# Mutations in a minibinder against a sarcosine oxidase gamma subunit

The target was a protein of the sarcosine oxidase gamma subunit family from Acetobacteraceae.

Target sequence: MSDVMTASQARFDVAAGPDLRRWVLQGRDAGLAAGAAAFGLSGVPDMLRTAQVAGGTAARLGPHELVFFAEPDRADAICSALQAGLKDIPSSLVEISDRQVAIDISGPDVELVLSSLSPMDFNIRAFPVGMATRTLLAKADGMVWRTGPQSFRLEVWRSFVPYMTEYLQKVACDVRF

Starting binder sequence: GIEEVLKELDEFYRIFFFNFMSHHKKYSKYSEKEAVKKFIEYFKGIYPEEYEESKEILLKLLN

Modelled complex:
């Protein structure tokens, strides 16, 4: 009992993230503004930042891109609002729920583990809480989002989840030593 | 110089560039010029459309 708990939980944990619905909005300023408003935000999030509403999160992943995440009990309402708000505005809204999966990682060594996977600086001053970006995660393209002082959410293609989970567990073991 | 080129770019590129260069300053032996070359290759792979949109300006970082 104590051996497993001491080694694993002292430094770094990997867990399945929540089951979410997901949309990518691509468009110009008017489209991004309309999408943000339809999602319930007062404005488009700053570059590479996230913003929250009840049951949802939006991430500004670039000049022309928002990604929306919705908890299951809010997803239909959010989807309907996005479709209505964007109806007559040049933009592209694509649901990606079935293609991407969330992996939650946490612990005092989380920044060190991520630095071994990605060429980004994950120090909290360089990657503050609420920041999100696309990046390489070992061999996989993904999104990384700092959710707390010692926690991140990774979004990867579903087919990479077993690879990424095994990789993260192996790297966490190596980094501790 | 690099700062002058970065001023021609949207804030998105500057945030990403400085973060990437901070990582390489901590963990690599590359010269600044070589690290910039690595940044451009990496950025093109992750944000290909944004790379193409600002390619002309981004490549000035290598000068």
């Amino acid at each position: 009992m104590s051996d497993v708990m001491t080694a694993s939980q002292a430094r770094f944990d990997v867990a399945a993230g929540p089951d979410l619905r997901r949309w990518v909005l691509q468009g110009r300023d008017a489209g991004l503004a309309a999408g943000a408003a339809a999602f319930g935000l007062s404005g488009v999030p700053d570059m590479l930042r996230t913003a929250q509403v009840a049951g949802g999160t939006a991430a500004r992943l670039g000049p022309h891109e928002l990604v929306f995440f919705a908890e299951p009990d809010r997803a239909d309402a959010i989807c309907s609002a996005l479709q209505a708000g964007l109806k007559d505005i040049p933009s592209s809204l694509v649901e990606i729920s079935d293609r991407q999966v969330a992996i939650d990682i946490s612990g005092p060594d989380v920044e060190l583990v991520l630095s071994s996977l990605s060429p980004m600086d994950f120090n909290i001053r360089a990657f503050p809480v609420g920041m999100a970006t696309r990046t390489l995660l070992a061999k996989a393209d993904g999104m990384v989002w700092r959710t707390g002082p010692q926690s991140f959410r990774l979004e990867v293609w579903r087919s990479f989840v077993p690879y990424m989970t095994e990789y993260l567990q192996k790297v966490a073991c190596d980094v501790r030593f | 110089g690099i700062e002058e080129v970065l001023k021609e770019l949207d804030e998105f590129y500057r945030i990403f560039f400085f973060n990437f260069m901070s990582h390489h300053k901590k963990y690599s032996k590359y010269s600044e010029k070589e690290a910039v070359k690595k940044f451009i290759e990496y950025f093109k792979g992750i944000y290909p459309e944004e790379y193409e949109e600002s390619k002309e300006i981004l490549l000035k970082l290598l000068n």

All structures and binding outcomes described here were computed predictions, not measured in experiments.

## 1. p.Gly45His

The mutation p.Gly45His was favored by the calculation over the starting design. Gly45, in the binder's third helix, had made no lasting contact with the target. Histidine packed against target Leu136 and hydrogen-bonded to target Asp141, both on strands. Its ring offers a flat surface and polar nitrogens, which probably suited this pairing of a hydrophobic and an acidic residue. The mutation was carried forward.

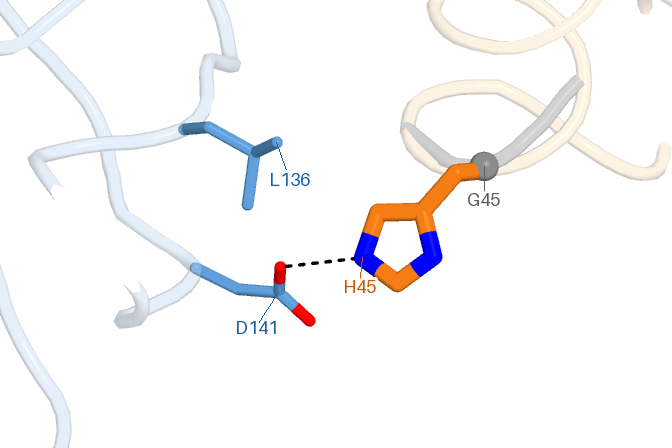
Close-up of p.Gly45His with target Leu136 and Asp141, with the old residue in gray, the new side chain in orange and target residues in blue. Only one of the repeated predictions is pictured each time, with dashes for its possible hydrogen bonds; the text counts only contacts that most of the models share.

## 2. p.Tyr42Phe + p.Ile46Tyr

For p.Tyr42Phe + p.Ile46Tyr, the predicted effect was strongly negative relative to the best design so far. In the binder's third helix, Phe42 lacked the hydroxyl that had bonded to target Thr135. Tyr46 kept isoleucine's packing on target Arg134, Thr135 and Leu136, and added hydrogen bonds to Asp141 and the strand backbone. However, binder His45 lost Leu136, and binder Tyr47 lost its bond to the Arg134 backbone. The larger ring may have displaced its neighbors, although neither mutation was tested alone. The pair was discarded.

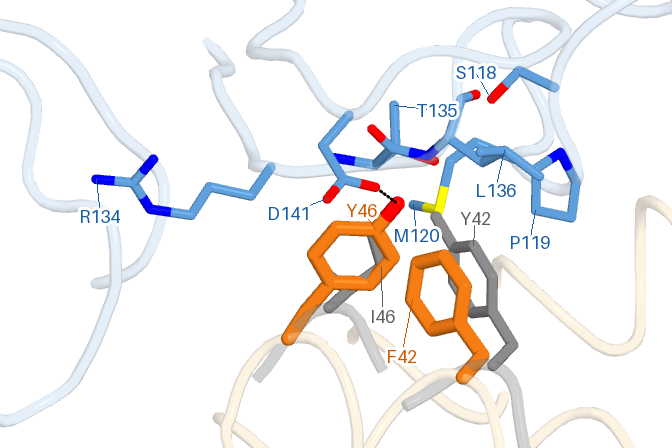
Close-up of p.Tyr42Phe + p.Ile46Tyr with target Pro119, Met120, Arg134, Thr135, Leu136 and Asp141.

## 3. p.Asp10Arg + p.Tyr42Arg

The combination p.Asp10Arg + p.Tyr42Arg was expected to hurt greatly and was dropped. Binder Asp10, in a loop, had only grazed target Met47, whereas Tyr42 had rested on target Pro119, Met120 and Leu136. A long cationic side chain may fit that nonpolar patch poorly, but the variant could not be placed reliably on the target, so the cause remained uncertain.

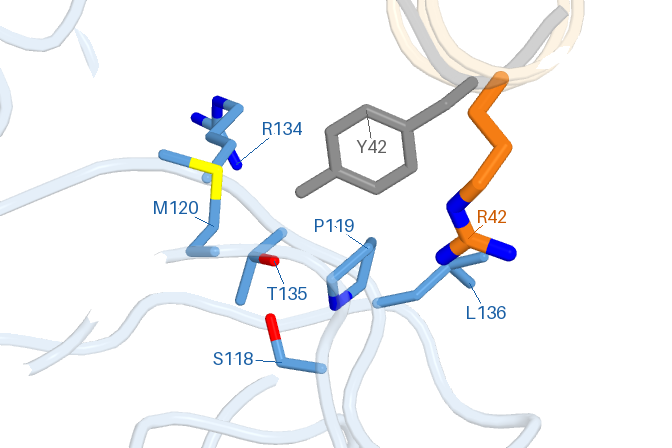
Close-up of p.Tyr42Arg, laid onto the earlier design's pose, with target Pro119, Met120, Thr135 and Leu136.

## 4. p.Tyr47Asp

The calculation strongly disfavored p.Tyr47Asp, and it was not kept. From the loop after the binder's third helix, Tyr47 had packed on target Leu61 and Arg134 and hydrogen-bonded to their backbones and to Thr133. No dependable binding arrangement emerged with aspartate. This short, charged side chain presumably could neither cover the same surface nor reach the same partners.

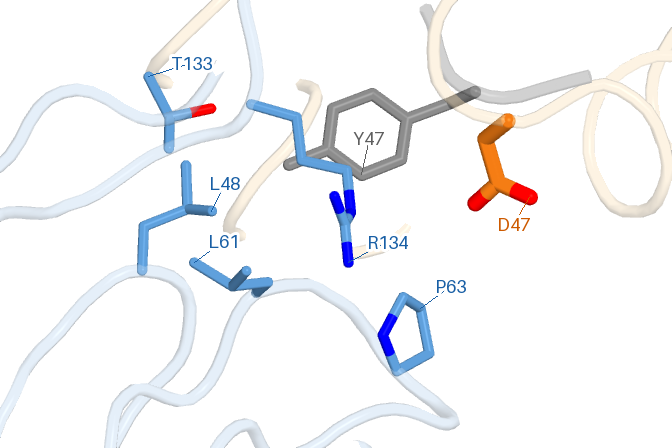
Close-up of p.Tyr47Asp, laid onto the earlier design's pose, with target Leu61, Thr133 and Arg134.

## 5. p.Glu4Lys

With p.Glu4Lys, the predicted effect was neutral. Neither residue at this position in the binder's first helix engaged the target, which probably explains why reversing the charge mattered little. Glu4 was retained.

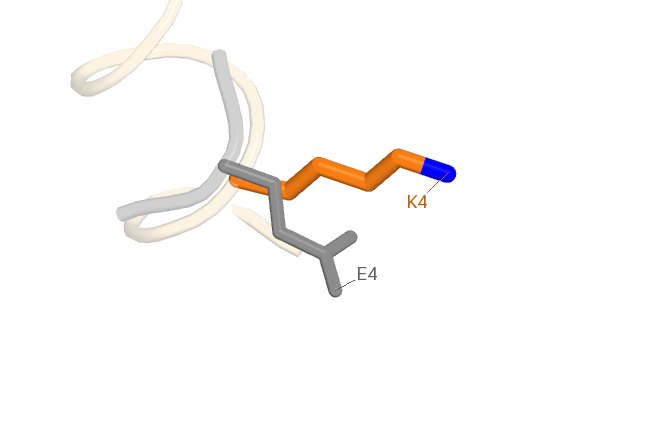
Close-up of p.Glu4Lys, with no target residue near enough to be drawn.

## 6. p.Glu8Asp

The mutation p.Glu8Asp was expected neither to help nor to hurt and was not adopted. It shortened an acidic side chain in the binder's first helix that had no steady target partner before or after. Binder Phe16 lost its packing on target Thr133, with no apparent cost.

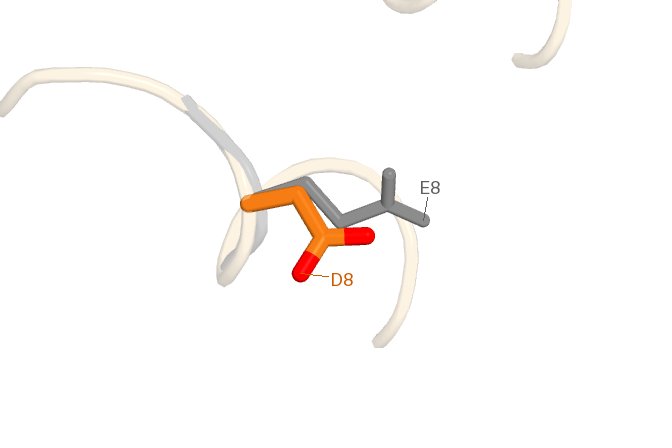
Close-up of p.Glu8Asp, with no target residue within drawing range.

## 7. p.Tyr47His

The predicted effect of p.Tyr47His was large and negative, and the binder's position on the target again became uncertain. Histidine is aromatic and can form hydrogen bonds, but it is shorter than tyrosine. Together with the aspartate result, this suggested that the site by target Leu61, Thr133 and Arg134 needs the reach of the full ring and its hydroxyl. Tyr47 stayed.

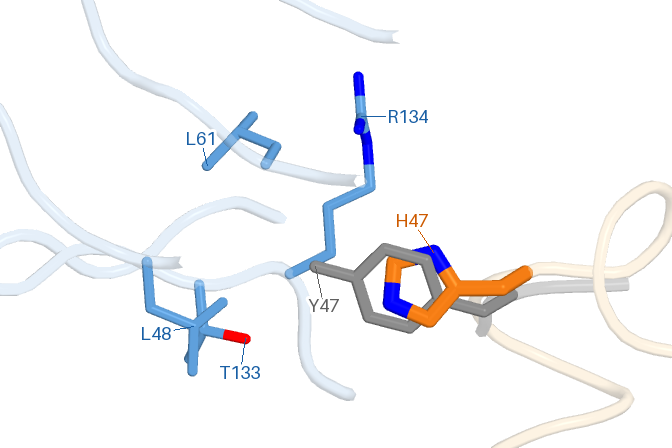
Close-up of p.Tyr47His with target Leu48, Leu61, Thr133 and Arg134.

## 8. p.Phe20Tyr + p.His23Tyr

The pair p.Phe20Tyr + p.His23Tyr was neither favored nor disfavored by the calculation. Both positions lay in the binder's second helix, facing a target loop. Tyr20 packed on target Pro119 as phenylalanine had. Tyr23 kept histidine's packing on Pro119, Met120 and Asp121, but lost the contact with Ser115 and the bond to the Met120 backbone. Preserved ring packing may have been enough to maintain the fit. The pair was not carried forward.

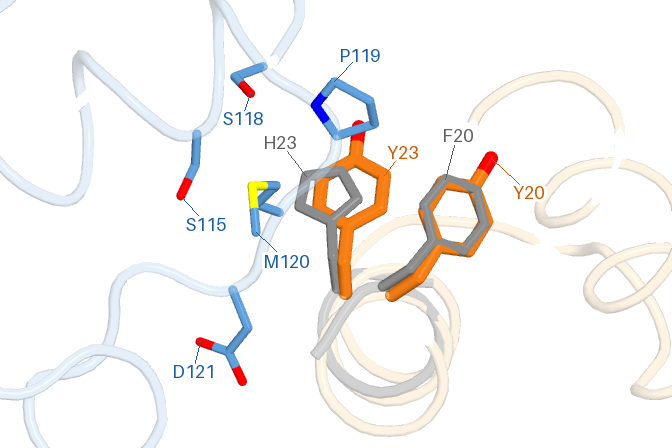
Close-up of p.Phe20Tyr + p.His23Tyr with target Ser115, Pro119, Met120 and Asp121.

## 9. p.Tyr42Glu

Introducing p.Tyr42Glu had little predicted effect. Binder Glu42 still packed on target Pro119, but gave up tyrosine's contacts with Met120 and Leu136 and its hydrogen bond to Thr135. The contacts did not explain this tolerance. The result did caution against blaming the outcomes of designs 2 and 3 simply on the loss of tyrosine. Tyr42 was kept.

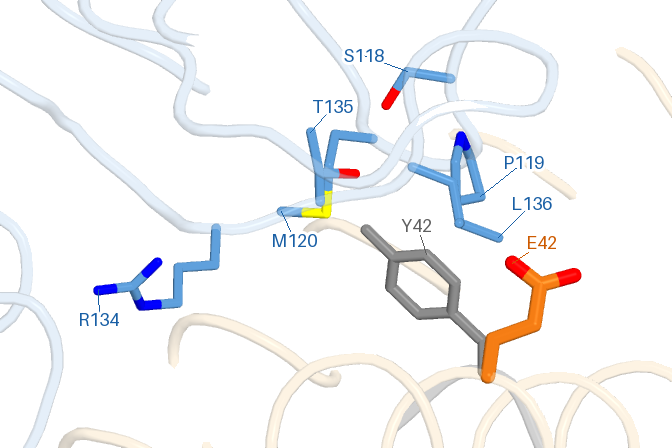
Close-up of p.Tyr42Glu with target Pro119, Met120, Thr135 and Leu136.

## 10. p.Lys26Thr

The mutation p.Lys26Thr was expected to hurt and was rejected. Lys26, in the binder's second helix, had formed a salt bridge with target Asp121. Threonine, short and uncharged, made no stable target contact, and binder His23 also lost its packing on target Ser115. Removing the charge partner of the acidic loop residue was the likeliest cause.

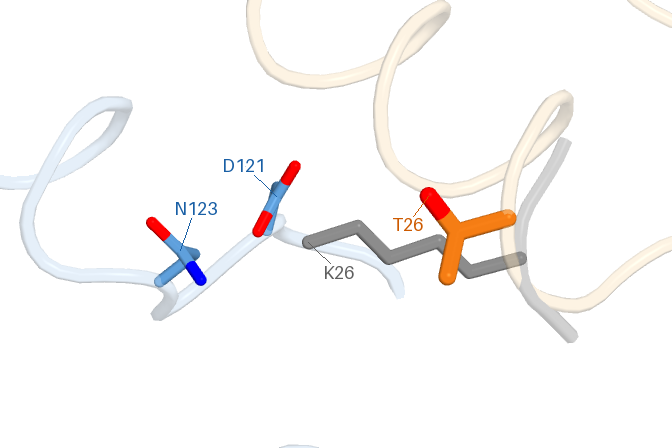
Close-up of p.Lys26Thr with target Asp121 and Asn123.

## 11. p.Ser22Tyr

The calculation disfavored p.Ser22Tyr by a wide margin. Binder Ser22, a helical turn from Lys26, had hydrogen-bonded to target Asp121. Tyrosine still packed against Asp121, but that hydrogen bond and the Lys26 salt bridge both disappeared. Although both side chains carry a hydroxyl, the bulky ring probably held it too far out and disturbed the polar cluster. Serine was retained.

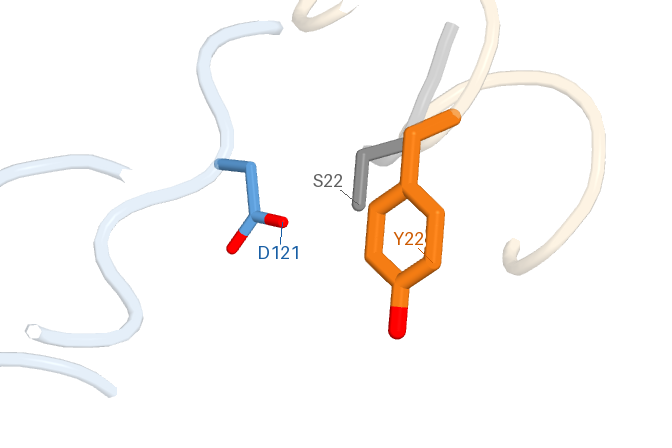
Close-up of p.Ser22Tyr with target Asp121.

## 12. p.Tyr42Ser + p.Glu49Asp

For p.Tyr42Ser + p.Glu49Asp, the predicted effect was negative, and both were set aside. Binder Ser42 only brushed target Pro119, without tyrosine's other packing or its bond to Thr135. In the fourth helix, Asp49 lost the marginal contact that glutamate had made with target Gln26. Since Glu42 had been tolerated while still packing on Pro119, serine may have been too small, but a contribution from Asp49 could not be excluded.

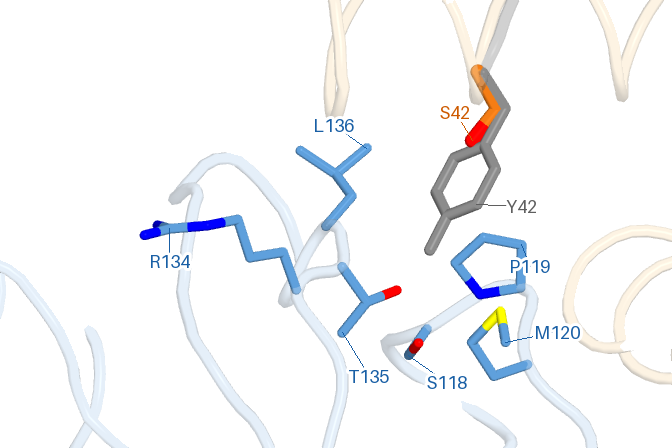
Close-up of p.Tyr42Ser with target Pro119, Met120, Thr135 and Leu136.

## 13. p.His23Tyr + p.Glu50Tyr

The combination p.His23Tyr + p.Glu50Tyr was expected to help and became the best design so far. Binder Tyr23 packed on target Pro119, Met120 and Asp121, as in design 8. In the fourth helix, Glu50 had touched target Pro63 while lying near the similarly charged Glu65. Tyr50 removed that likely repulsion, lay along target Gly62, Pro63 and His64, and hydrogen-bonded to the His64 backbone. Binder Ile46 meanwhile lost its packing on target Arg134 and Leu136. The neutral result of design 8 pointed toward Tyr50 as the source of the gain, but no variant isolated it.

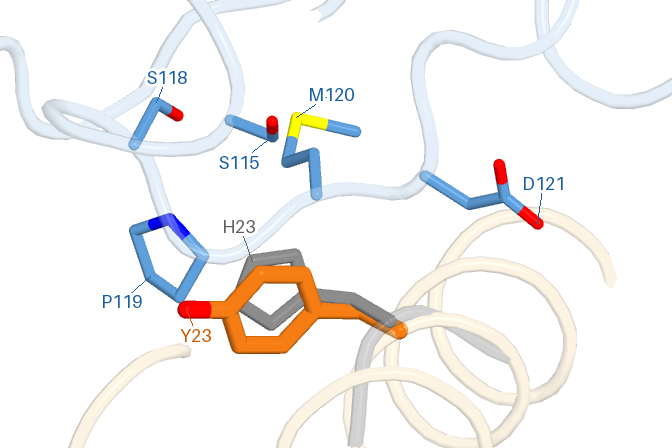
Close-up of p.His23Tyr with target Ser115, Pro119, Met120 and Asp121.

## 14. p.Phe16Leu

The predicted effect of p.Phe16Leu was positive, and the mutation was carried forward. Phe16, in the binder's second helix, had packed on target Met120 and Thr133. Leucine contacted target Leu48 instead, and binder Ile46 regained its packing on target Leu136. The smaller, still hydrophobic side chain may have let the binder settle more comfortably against the strands.

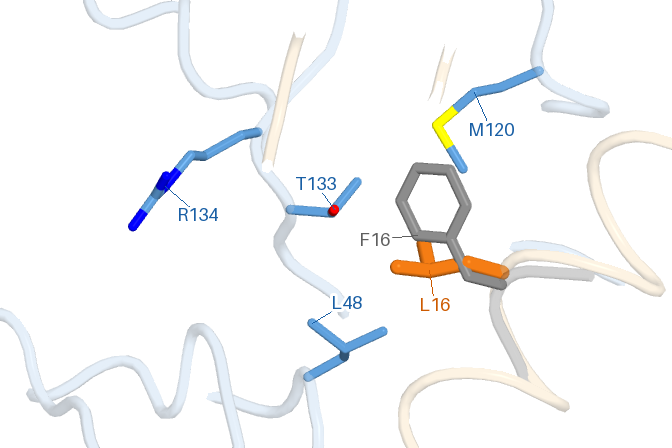
Close-up of p.Phe16Leu with target Leu48, Met120, Thr133 and Arg134.

## 15. p.Glu4Lys + p.Lys44Arg

The calculation was indifferent to p.Glu4Lys + p.Lys44Arg, and the best design so far was unchanged. These binder positions, in the first and third helices, had no persistent target contact in either form. The result agreed with the earlier neutral charge reversal at position 4.

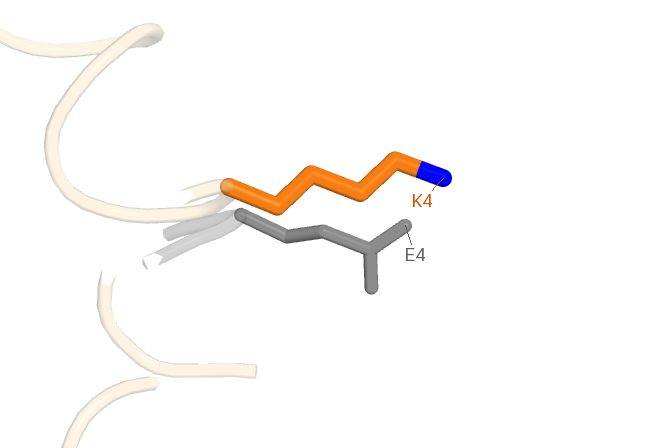
Close-up of p.Glu4Lys, with no target residue close enough to appear.

## 16. p.Phe12Asn

The mutation p.Phe12Asn was expected to hurt substantially and was discarded. Phe12, in the binder's second helix, had spanned target Met47, Leu48, Gly62 and Pro63. Asparagine reached only Met47 and Leu48. Binder Ile15 also lost Met47, and the Ile46 backbone lost its bond to target Arg134. A small polar amide was probably a poor cover for this nonpolar patch, despite added packing by binder Leu16 and Tyr47.

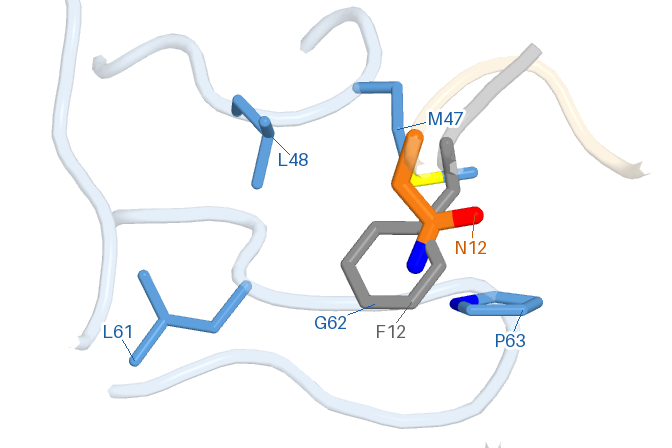
Close-up of p.Phe12Asn with target Met47, Leu48, Gly62 and Pro63.

## 17. p.Glu8Asp

On the updated binder, p.Glu8Asp again had a negligible predicted effect and was not kept. Position 8 remained out of steady contact with the target. Binder Ile15 lost its packing on target Met47, suggesting that this contact was dispensable on its own.

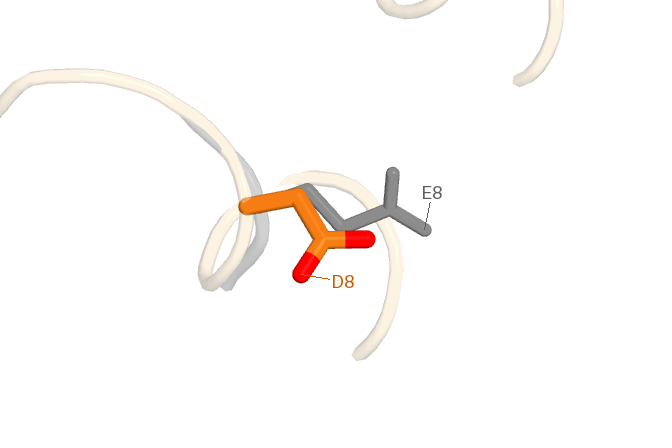
Close-up of p.Glu8Asp, with no neighboring target residue to draw.

## The resulting binder

The best design overall was design 14, carrying p.Phe16Leu + p.His23Tyr + p.Gly45His + p.Glu50Tyr. The calculation strongly favored it over the starting binder and modelled its interface with confidence.

Final binder sequence: GIEEVLKELDEFYRILFFNFMSYHKKYSKYSEKEAVKKFIEYFKHIYPEYYEESKEILLKLLN

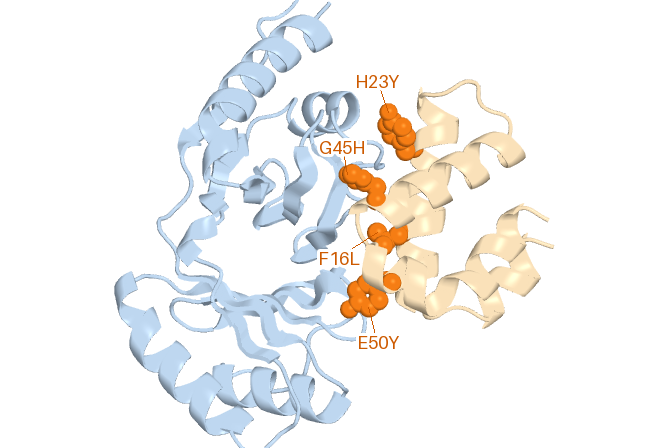
The whole final complex, with the target in pale blue, the binder in pale orange and the side chains that differ from the start as orange spheres.

## What the predictions favored for this target

The predictions favored a large hydrophobic ring at binder position 12, over target Met47, Leu48, Gly62 and Pro63, with leucine preferred to phenylalanine at 16. They also favored tyrosine at 47, bonding to target Leu61, Thr133 and Arg134. Target Asp121 was best served by a small hydrogen-bonding side chain at 22 and a positive one at 26. Binder Asn19, never varied, also bonded to the backbone of that loop, while rings at 20 and 23 covered target Pro119.

Histidine at binder position 45 was favored beside target Leu136 and Asp141. Tyrosine at 50, replacing an acid near target Glu65, was favored in combination with Tyr23. Position 42 accepted tyrosine or glutamate, while mutations at 4, 8 and 44 made little difference.

The changes to avoid, according to the calculation, were a small polar residue at 12, bulk at 22, loss of the long cationic side chain at 26 and shorter side chains at 47. Tyrosine at 46 and phenylalanine, arginine or serine at 42 were also suspect, although each was disfavored only as part of a pair.